Side-chain swaps in a minibinder against FabZ

The starting design was an 84-residue minibinder, modelled with its first two helices and their connecting loop against Rhodospirillum rubrum FabZ, a 3-hydroxyacyl-[acyl-carrier-protein] dehydratase. All structures and outcomes here were computed, not measured.

Target sequence: MQADPQENQVRTTVDIARIIDMIPHRYPFLMVDKLIDMVRGESAIGIKNVTINEPFFQGHFPNRPVMPGVLIVEAMAQTAAVLVVETLGVRAEGKIVYFMIVENARFRKPVIPGDQLRLHVAKERHRGNVWKFRGVAKVDEVVVAEATFAAMIMDEEPQP

Starting binder: GKEEEIRKIAEKYGRGVLFSLRNAYKIAKQVKDEIEHHIGLAKYYISELARLEKTTASEEIKEAARKLKKKFEKRLKKLEKEAQ

The predicted pose of the binder on its target:
């Protein structure tokens, strides 16, 4: 690889401290522990470590812990939101990312405590403030869920 | 003062939880899944909204949490009826 400093910024890691600064999600609904292999404007892999202590297992299901499929989609969406904020840089200041549309969600295998989700998200396109992503969630390189989803980038609204 | 800083931090946190749950409501309605999974998740969200309503010092966040909780409660009733 050529030693061009700009080419050396192709793949990056985003830690939890930065994720907390970039998206408004908070415990217990902030799902993504970090991003790896992020390529601005293109793709990223979100990491979610699924533990027995997840609060959503209390209701899903007390004696059979299975991560709800909706929350796997949510985790992919949060990964994409971080990618959007990182891609936009200063243009993301004062803006928030909403996920408005989910298409073709499929859940192929249960996700249980002990699993590490690798949440592959890739941008398909964007028009104006709407971004479309393909998401594929894997455990040990086996696809466990997939979805296509769209996010909207909006100005922050005045607080009540 | 120090109290004002703590209040601002707590309010920002509560707004983040509320944002998460508003977004979760929209996503949940669009994801096809087994009905028992939707029922379990709705119960979880209602529980967390009740917790936010009880713990927040902001009357605005409290009212917003109450309104969103009512939306999830209505959804839960629909889901439970469909599961019969």
């Amino acid at each position: 690889m050529q030693a061009d400093p700009q080419e050396n910024q192709v793949r990056t890691t985003v830690d939890i401290a930065r994720i907390i600064d970039m998206i408004p999600h908070r415990y217990p609904f902030l799902m993504v522990d970090k991003l790896i292999d992020m390529v601005r404007g293109e793709s990223a892999i979100g990491i979610k470590n699924v533990t027995i202590n997840e609060p959503f297992f209390q209701g899903h299901f007390p004696n059979r812990p299975v991560m709800p499929g909706v929350l796997i989609v949510e985790a992919m969406a949060q990964t994409a939101a971080v990618l959007v904020v990182e891609t936009l840089g200063v243009r993301a200041e004062g803006k928030i990312v909403y996920f408005m549309i989910v298409e073709n969600a499929r859940f192929r295998k249960p996700v249980i405590p002990g699993d590490q989700l690798r949440l592959h998200v890739a941008k398909e396109r964007h028009r104006g403030n709407v971004w479309k992503f393909r998401g594929v969630a894997k455990v040990d390189e086996v696809v466990v869920a997939e979805a296509t989803f769209a996010a909207m980038i909006m100005d922050e609204e005045p607080q009540p | 003062g120090k109290e004002e800083e703590i209040r601002k931090i707590a309010e920002k946190y509560g707004r983040g939880v509320l944002f998460s749950l508003r977004n979760a409501y929209k996503i949940a309605k669009q994801v096809k899944d087994e009905i028992e999974h939707h029922i379990g998740l709705a119960k979880y969200y209602i529980s967390e909204l009740a917790r936010l309503e009880k713990t927040t010092a902001s009357e605005e966040i409290k009212e917003a949490a109450r309104k969103l909780k009512k939306k999830f409660e209505k959804r839960l009733k629909k889901l439970e009826k469909e599961a019969q």

Binder residues Val17, Ser20, Leu21, Tyr44, Tyr45 and Glu48 gathered around target Phe29. Binder Ile27, Val31 and Leu41 covered a mostly hydrophobic patch around target Val70. Binder Phe19 lay against target Pro24, His25, Ile96 and Tyr98, while binder Gln30 hydrogen-bonded to the backbone of target Met100 and Val102. Each variant was compared with its parent, the best design up to that point.

1. Y13H with G40F outperformed the starting design in silico and became the parent. In helix 1, binder His13 kept the tyrosine's contact with target Arg26 and its hydrogen bond to the target Tyr27 backbone, and added packing against that residue. In helix 2, glycine had only grazed target Gly59 and His60, whereas Phe40 rested on both and on target Phe56. Covering more surface may have helped, but neither swap was tested alone.

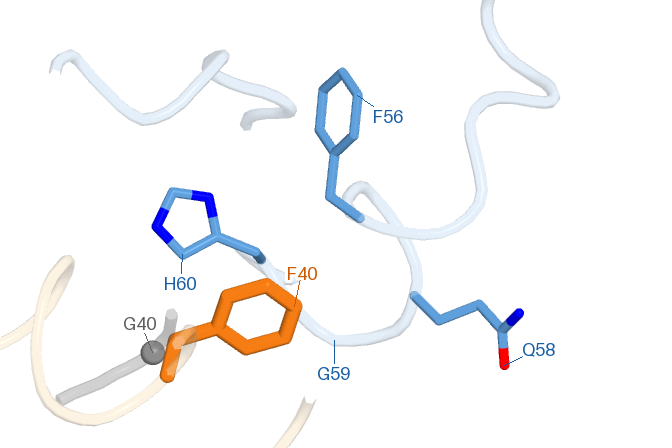
G40F, with the old residue gray, the new one orange, and target Phe56, Gln58, Gly59 and His60 blue. Each close-up shows one of several predicted models, with close polar atoms joined by dashes; some don't hold up in repeat predictions, and the text doesn't count them.

2. F19Y probably underperformed the parent in silico and was dropped. The helix 1 ring still met target Pro24, His25 and Tyr98, but traded packing against target Ile96 for a hydrogen bond to the target Val97 backbone. Binder His13 and Ser20 lost their hydrogen bonds to the target backbone, while binder Arg22 gained others at the target's C-terminus. The new polar contacts may not have repaid those losses.

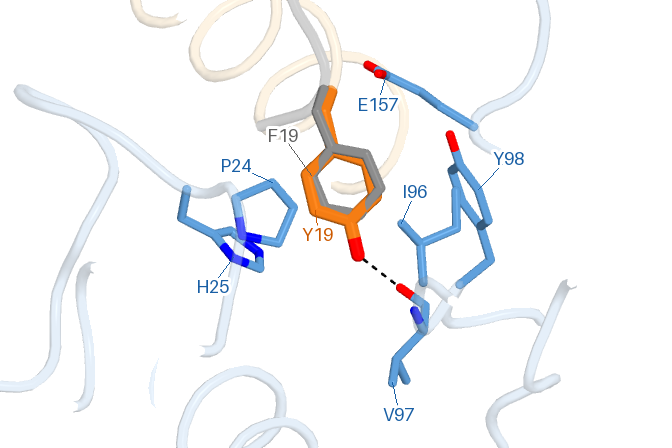
F19Y beside target Pro24, His25, Ile96, Val97 and Tyr98.

3. Pairing L21Y with Y45I gave a variant that underperformed by a wide margin in silico. Binder Leu21 and Tyr45 had met target Phe29 from helices 1 and 2, and after the swaps the binder could not be placed reliably. Reshaping both side chains may have spoiled the fit around that ring, though their separate effects are unknown.

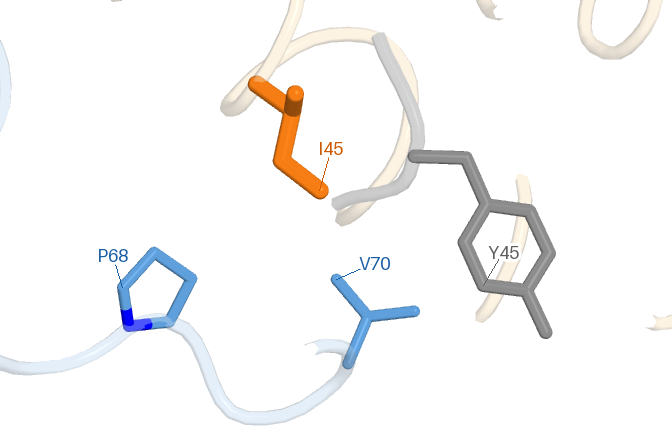
Y45I near target Pro68 and Val70, with the old binder overlaid on the new pose.

4. F19M plus Q30W underperformed in silico, so the parent stayed. Binder Met19 kept most of the phenylalanine's partners but lost target His25. At the end of helix 1, Trp30 lay against target Ile101 and Val102 and kept the hydrogen bond to target Met100, but not the one to Val102. A glutamine amide can both donate and accept, whereas tryptophan's ring nitrogen only donates. That could matter along a strand backbone, although either swap might have caused the decline.

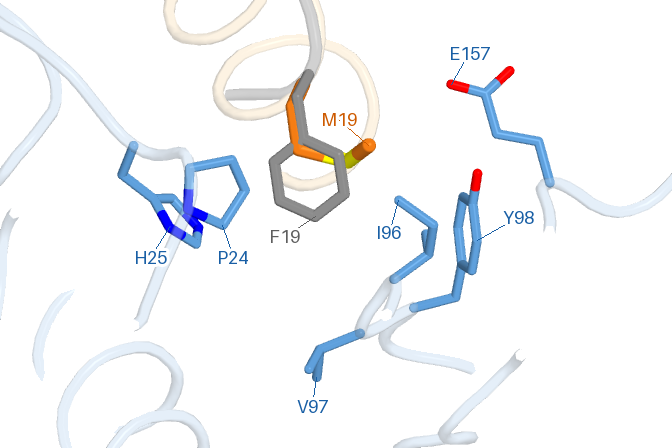
F19M among target Pro24, His25, Ile96 and Tyr98.

5. L41T alone underperformed heavily in silico. Binder Leu41, in helix 2, had nestled against target Pro68, Val70 and Leu71, and with threonine no dependable binding arrangement emerged. The shorter, polar side chain was probably a poor cover for this hydrophobic patch.

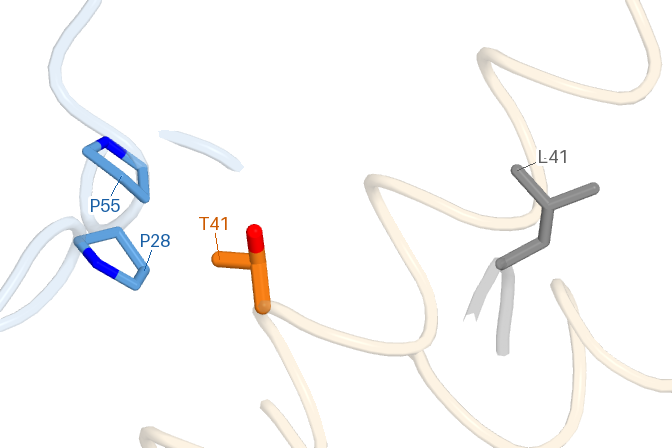
L41T with target Pro28 and Pro55, the old binder superimposed on the new pose.

6. L41W also fell far below the parent in silico. Binder Trp41 retained the leucine's partners and reached target Phe56 and His60, but binder Ile27 and Val31 both lost touch with target Val102. The bulky ring may have displaced its neighbours, despite new hydrogen bonds elsewhere. Together with the threonine result, this suggested a site suited to a medium-sized hydrophobic residue.

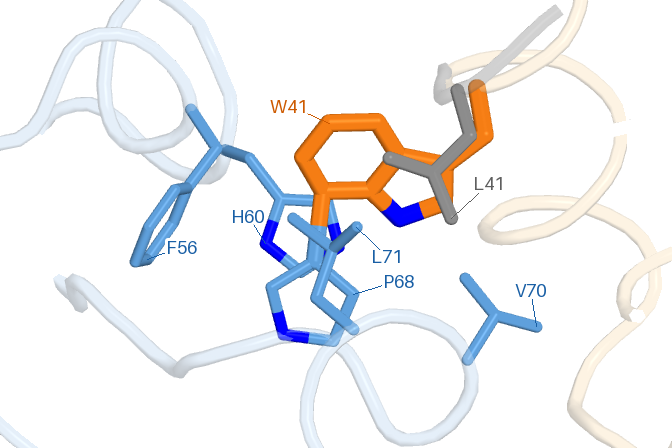
L41W against target Phe56, His60, Pro68, Val70 and Leu71.

7. With H37I, the variant slightly outperformed its parent in silico and replaced it. Binder His37, in helix 2, had contacted target His60 and Phe61. Isoleucine kept the former and exchanged the latter for target Pro68, while binder Asp33 gained contact with target Val70. This modest rearrangement gave no clear reason for the small gain.

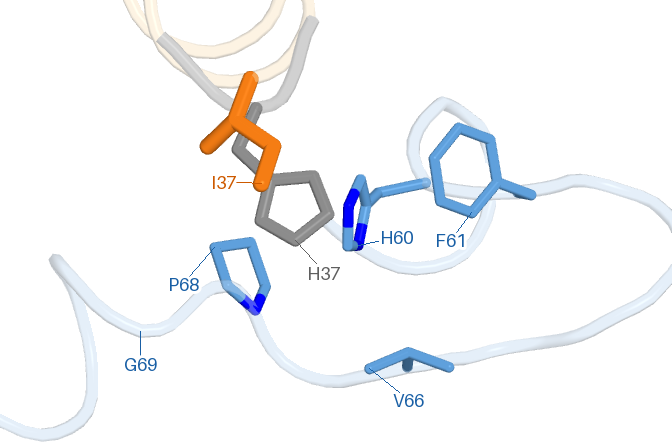
H37I near target His60, Phe61 and Pro68.

8. A24K and K32L together underperformed severely in silico. Binder Ala24 in helix 1 had only brushed target Glu74, as binder Lys32 in the loop had target Phe107, and the variant's placement was uncertain. Lysine might pair with a nearby glutamate, but it may have lacked room here. The loop swap could equally have been responsible.

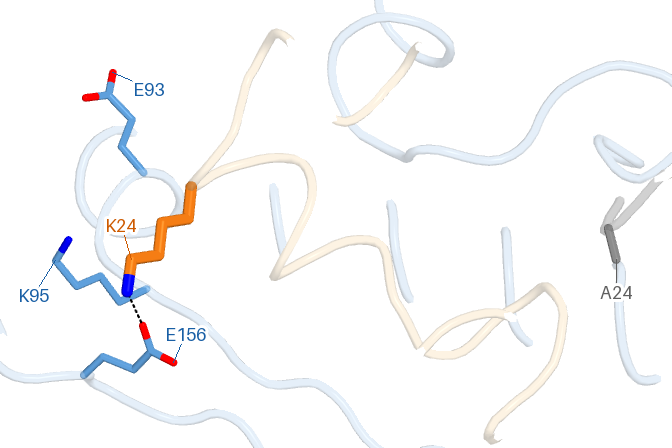
A24K with target Glu93, Lys95 and Glu156, the old binder overlaid on the new pose.

9. N23L combined with H38I underperformed in silico. Binder Leu23 turned the asparagine's glancing contacts with target Tyr98 and Phe99 into packing, while Ile38 in helix 2 lost the histidine's faint contact with target Val70. Binder Phe19, a turn along helix 1 from Leu23, came away from target Ile96 and Tyr98. The leucine may have competed for that surface, but its effect was not isolated.

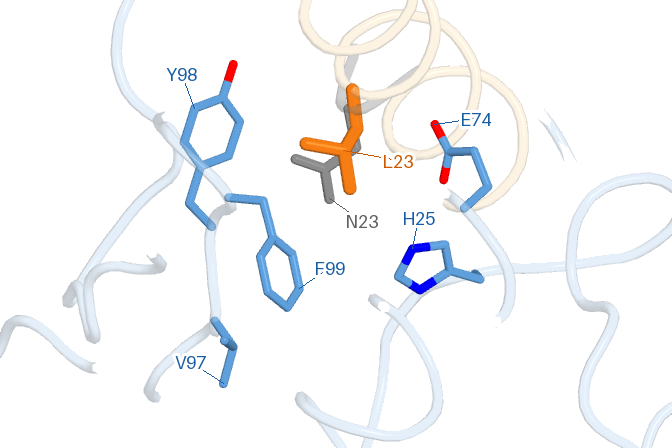
N23L beside target His25, Val97, Tyr98 and Phe99.

10. V17Y underperformed the parent in silico. Binder Val17 in helix 1 had touched target Phe29, and tyrosine kept that contact while adding target Pro28. Binder Arg22 also gained a hydrogen bond to the target Pro160 backbone. These contacts did not explain the decline.

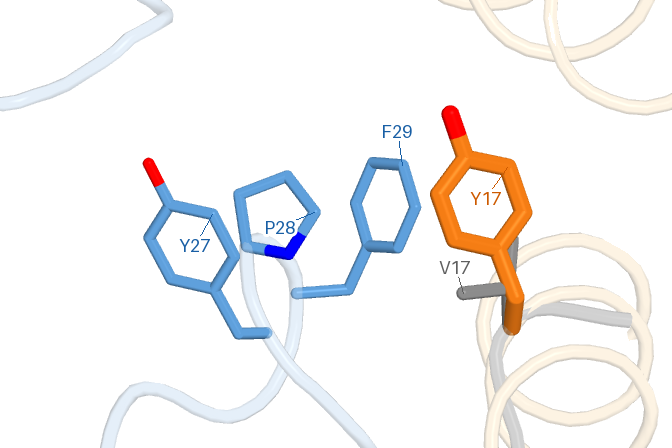
V17Y next to target Tyr27, Pro28 and Phe29.

11. The variant carrying F19W and Y44N greatly underperformed in silico. Binder Trp19 kept the phenylalanine's partners and added target Val97, Glu157 and Pro158. In helix 2, Tyr44 had leaned on target Phe29 and Pro55, whereas Asn44 found no lasting partner, and binder Leu41 lost target Val70. Removing the aromatic ring was a plausible cause, though the tryptophan may have contributed.

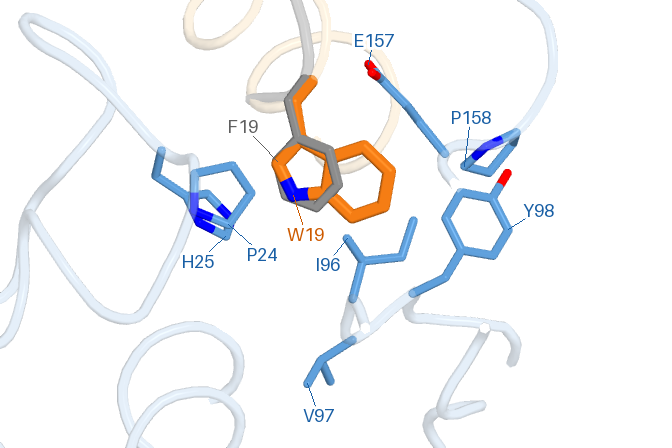
F19W among target Pro24, His25, Ile96, Val97, Tyr98, Glu157 and Pro158.

12. K26L, I37H and E48Y together narrowly outperformed the parent in silico and were carried forward. In helix 1, Lys26 had skimmed target Phe99, while Leu26 settled against target Tyr98. In helix 2, Tyr48 kept the glutamate's contact with target Phe29 and added target Pro28. Restoring binder His37 exchanged target Pro68 for Phe61 again, and binder Asp33 lost hydrogen bonds to the target backbone. Uncharged side chains may have suited the target's ring-rich surfaces better, but no single swap could be credited.

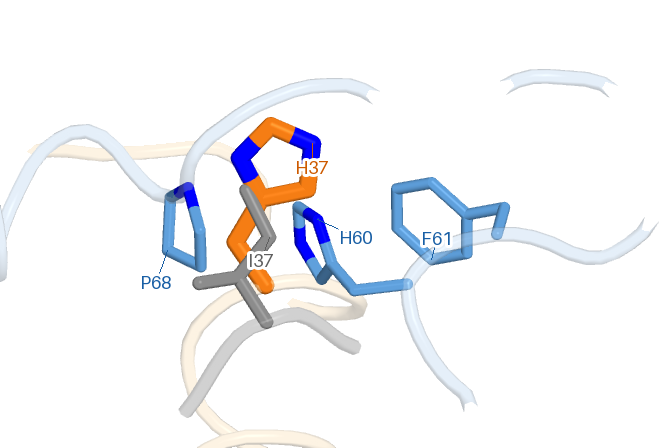
I37H beside target His60, Phe61 and Pro68.

13. F40V came out roughly level with the parent in silico and was not kept. Binder Val40 still met target Gly59 and His60 but gave up the phenylalanine's reach to target Phe56 and Pro68. Either the large ring was dispensable, or new contacts made by binder Phe19 and Arg22 offset its loss.

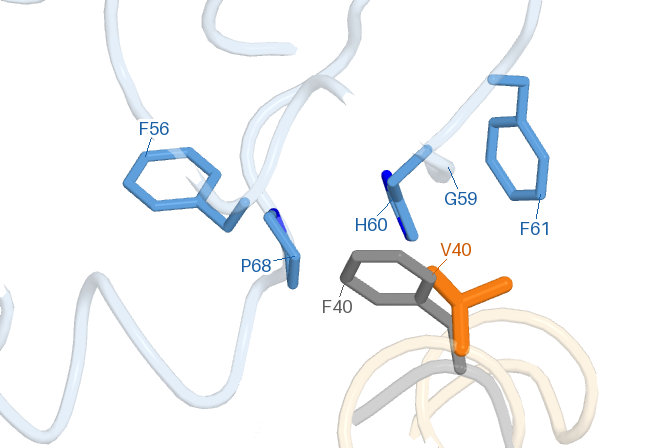
F40V with target Phe56, Gly59, His60 and Pro68.

14. V31M underperformed sharply in silico. In the binder's loop, methionine kept the valine's contacts with target Val70, Ala105 and Phe107 and added target Val73. However, binder Asp33 lost target Phe107, and binder Glu36 lost target Phe61. The longer side chain may have shifted the loop and the start of helix 2.

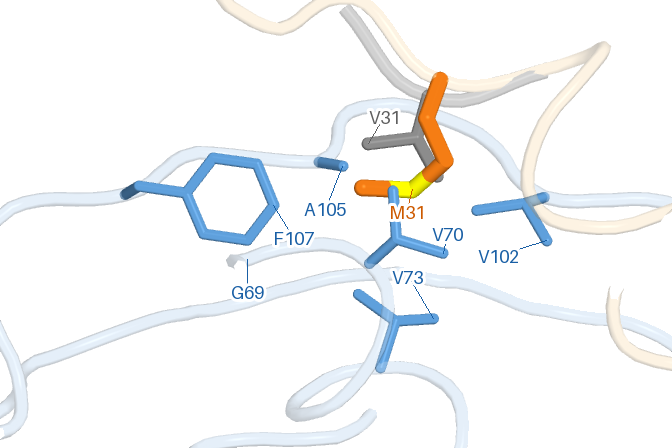
V31M among target Val70, Val73, Ala105 and Phe107.

The best design was variant 12, which differed from the start by Y13H, K26L, G40F and E48Y. It far outperformed the starting design in silico, and its interface was predicted with confidence.

Final binder: GKEEEIRKIAEKHGRGVLFSLRNAYLIAKQVKDEIEHHIFLAKYYISYLARLEKTTASEEIKEAARKLKKKFEKRLKKLEKEAQ

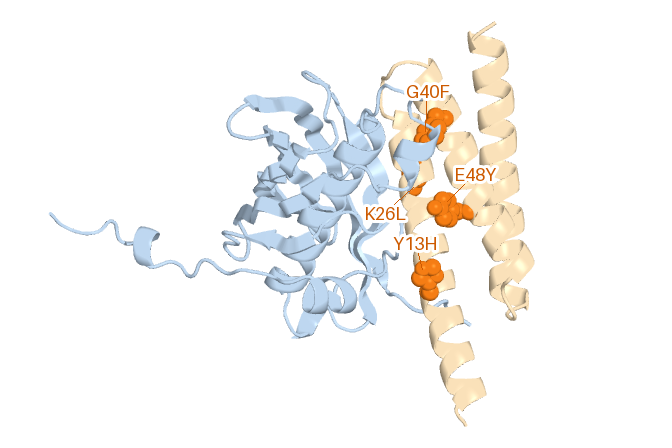
The final complex, with the target pale blue, the binder pale orange and side chains that differ from the start as orange spheres.

Against this target, the predictions favored closely fitted hydrophobic side chains around target Val70. The clearest evidence was for leucine at binder position 41 and compact valine at 31. Around target Phe29, they favored valine over tyrosine at binder position 17 and, judging only from combined swaps, keeping binder Leu21, Tyr44 and Tyr45. Binder Phe19 was probably preferable to tyrosine, and Gln30 supplied an amide suited to the target's strand backbone.

Binder His13, Leu26, Phe40 and Tyr48 all arrived in favorable combinations, so their individual worth remained unknown. There was some freedom near target His60, where binder position 40 accepted phenylalanine or valine and position 37 histidine or isoleucine. The predictions disfavored a small polar residue at binder position 41 and the bulkier replacements tried at 17, 31 and 41, even though those touched more of the target.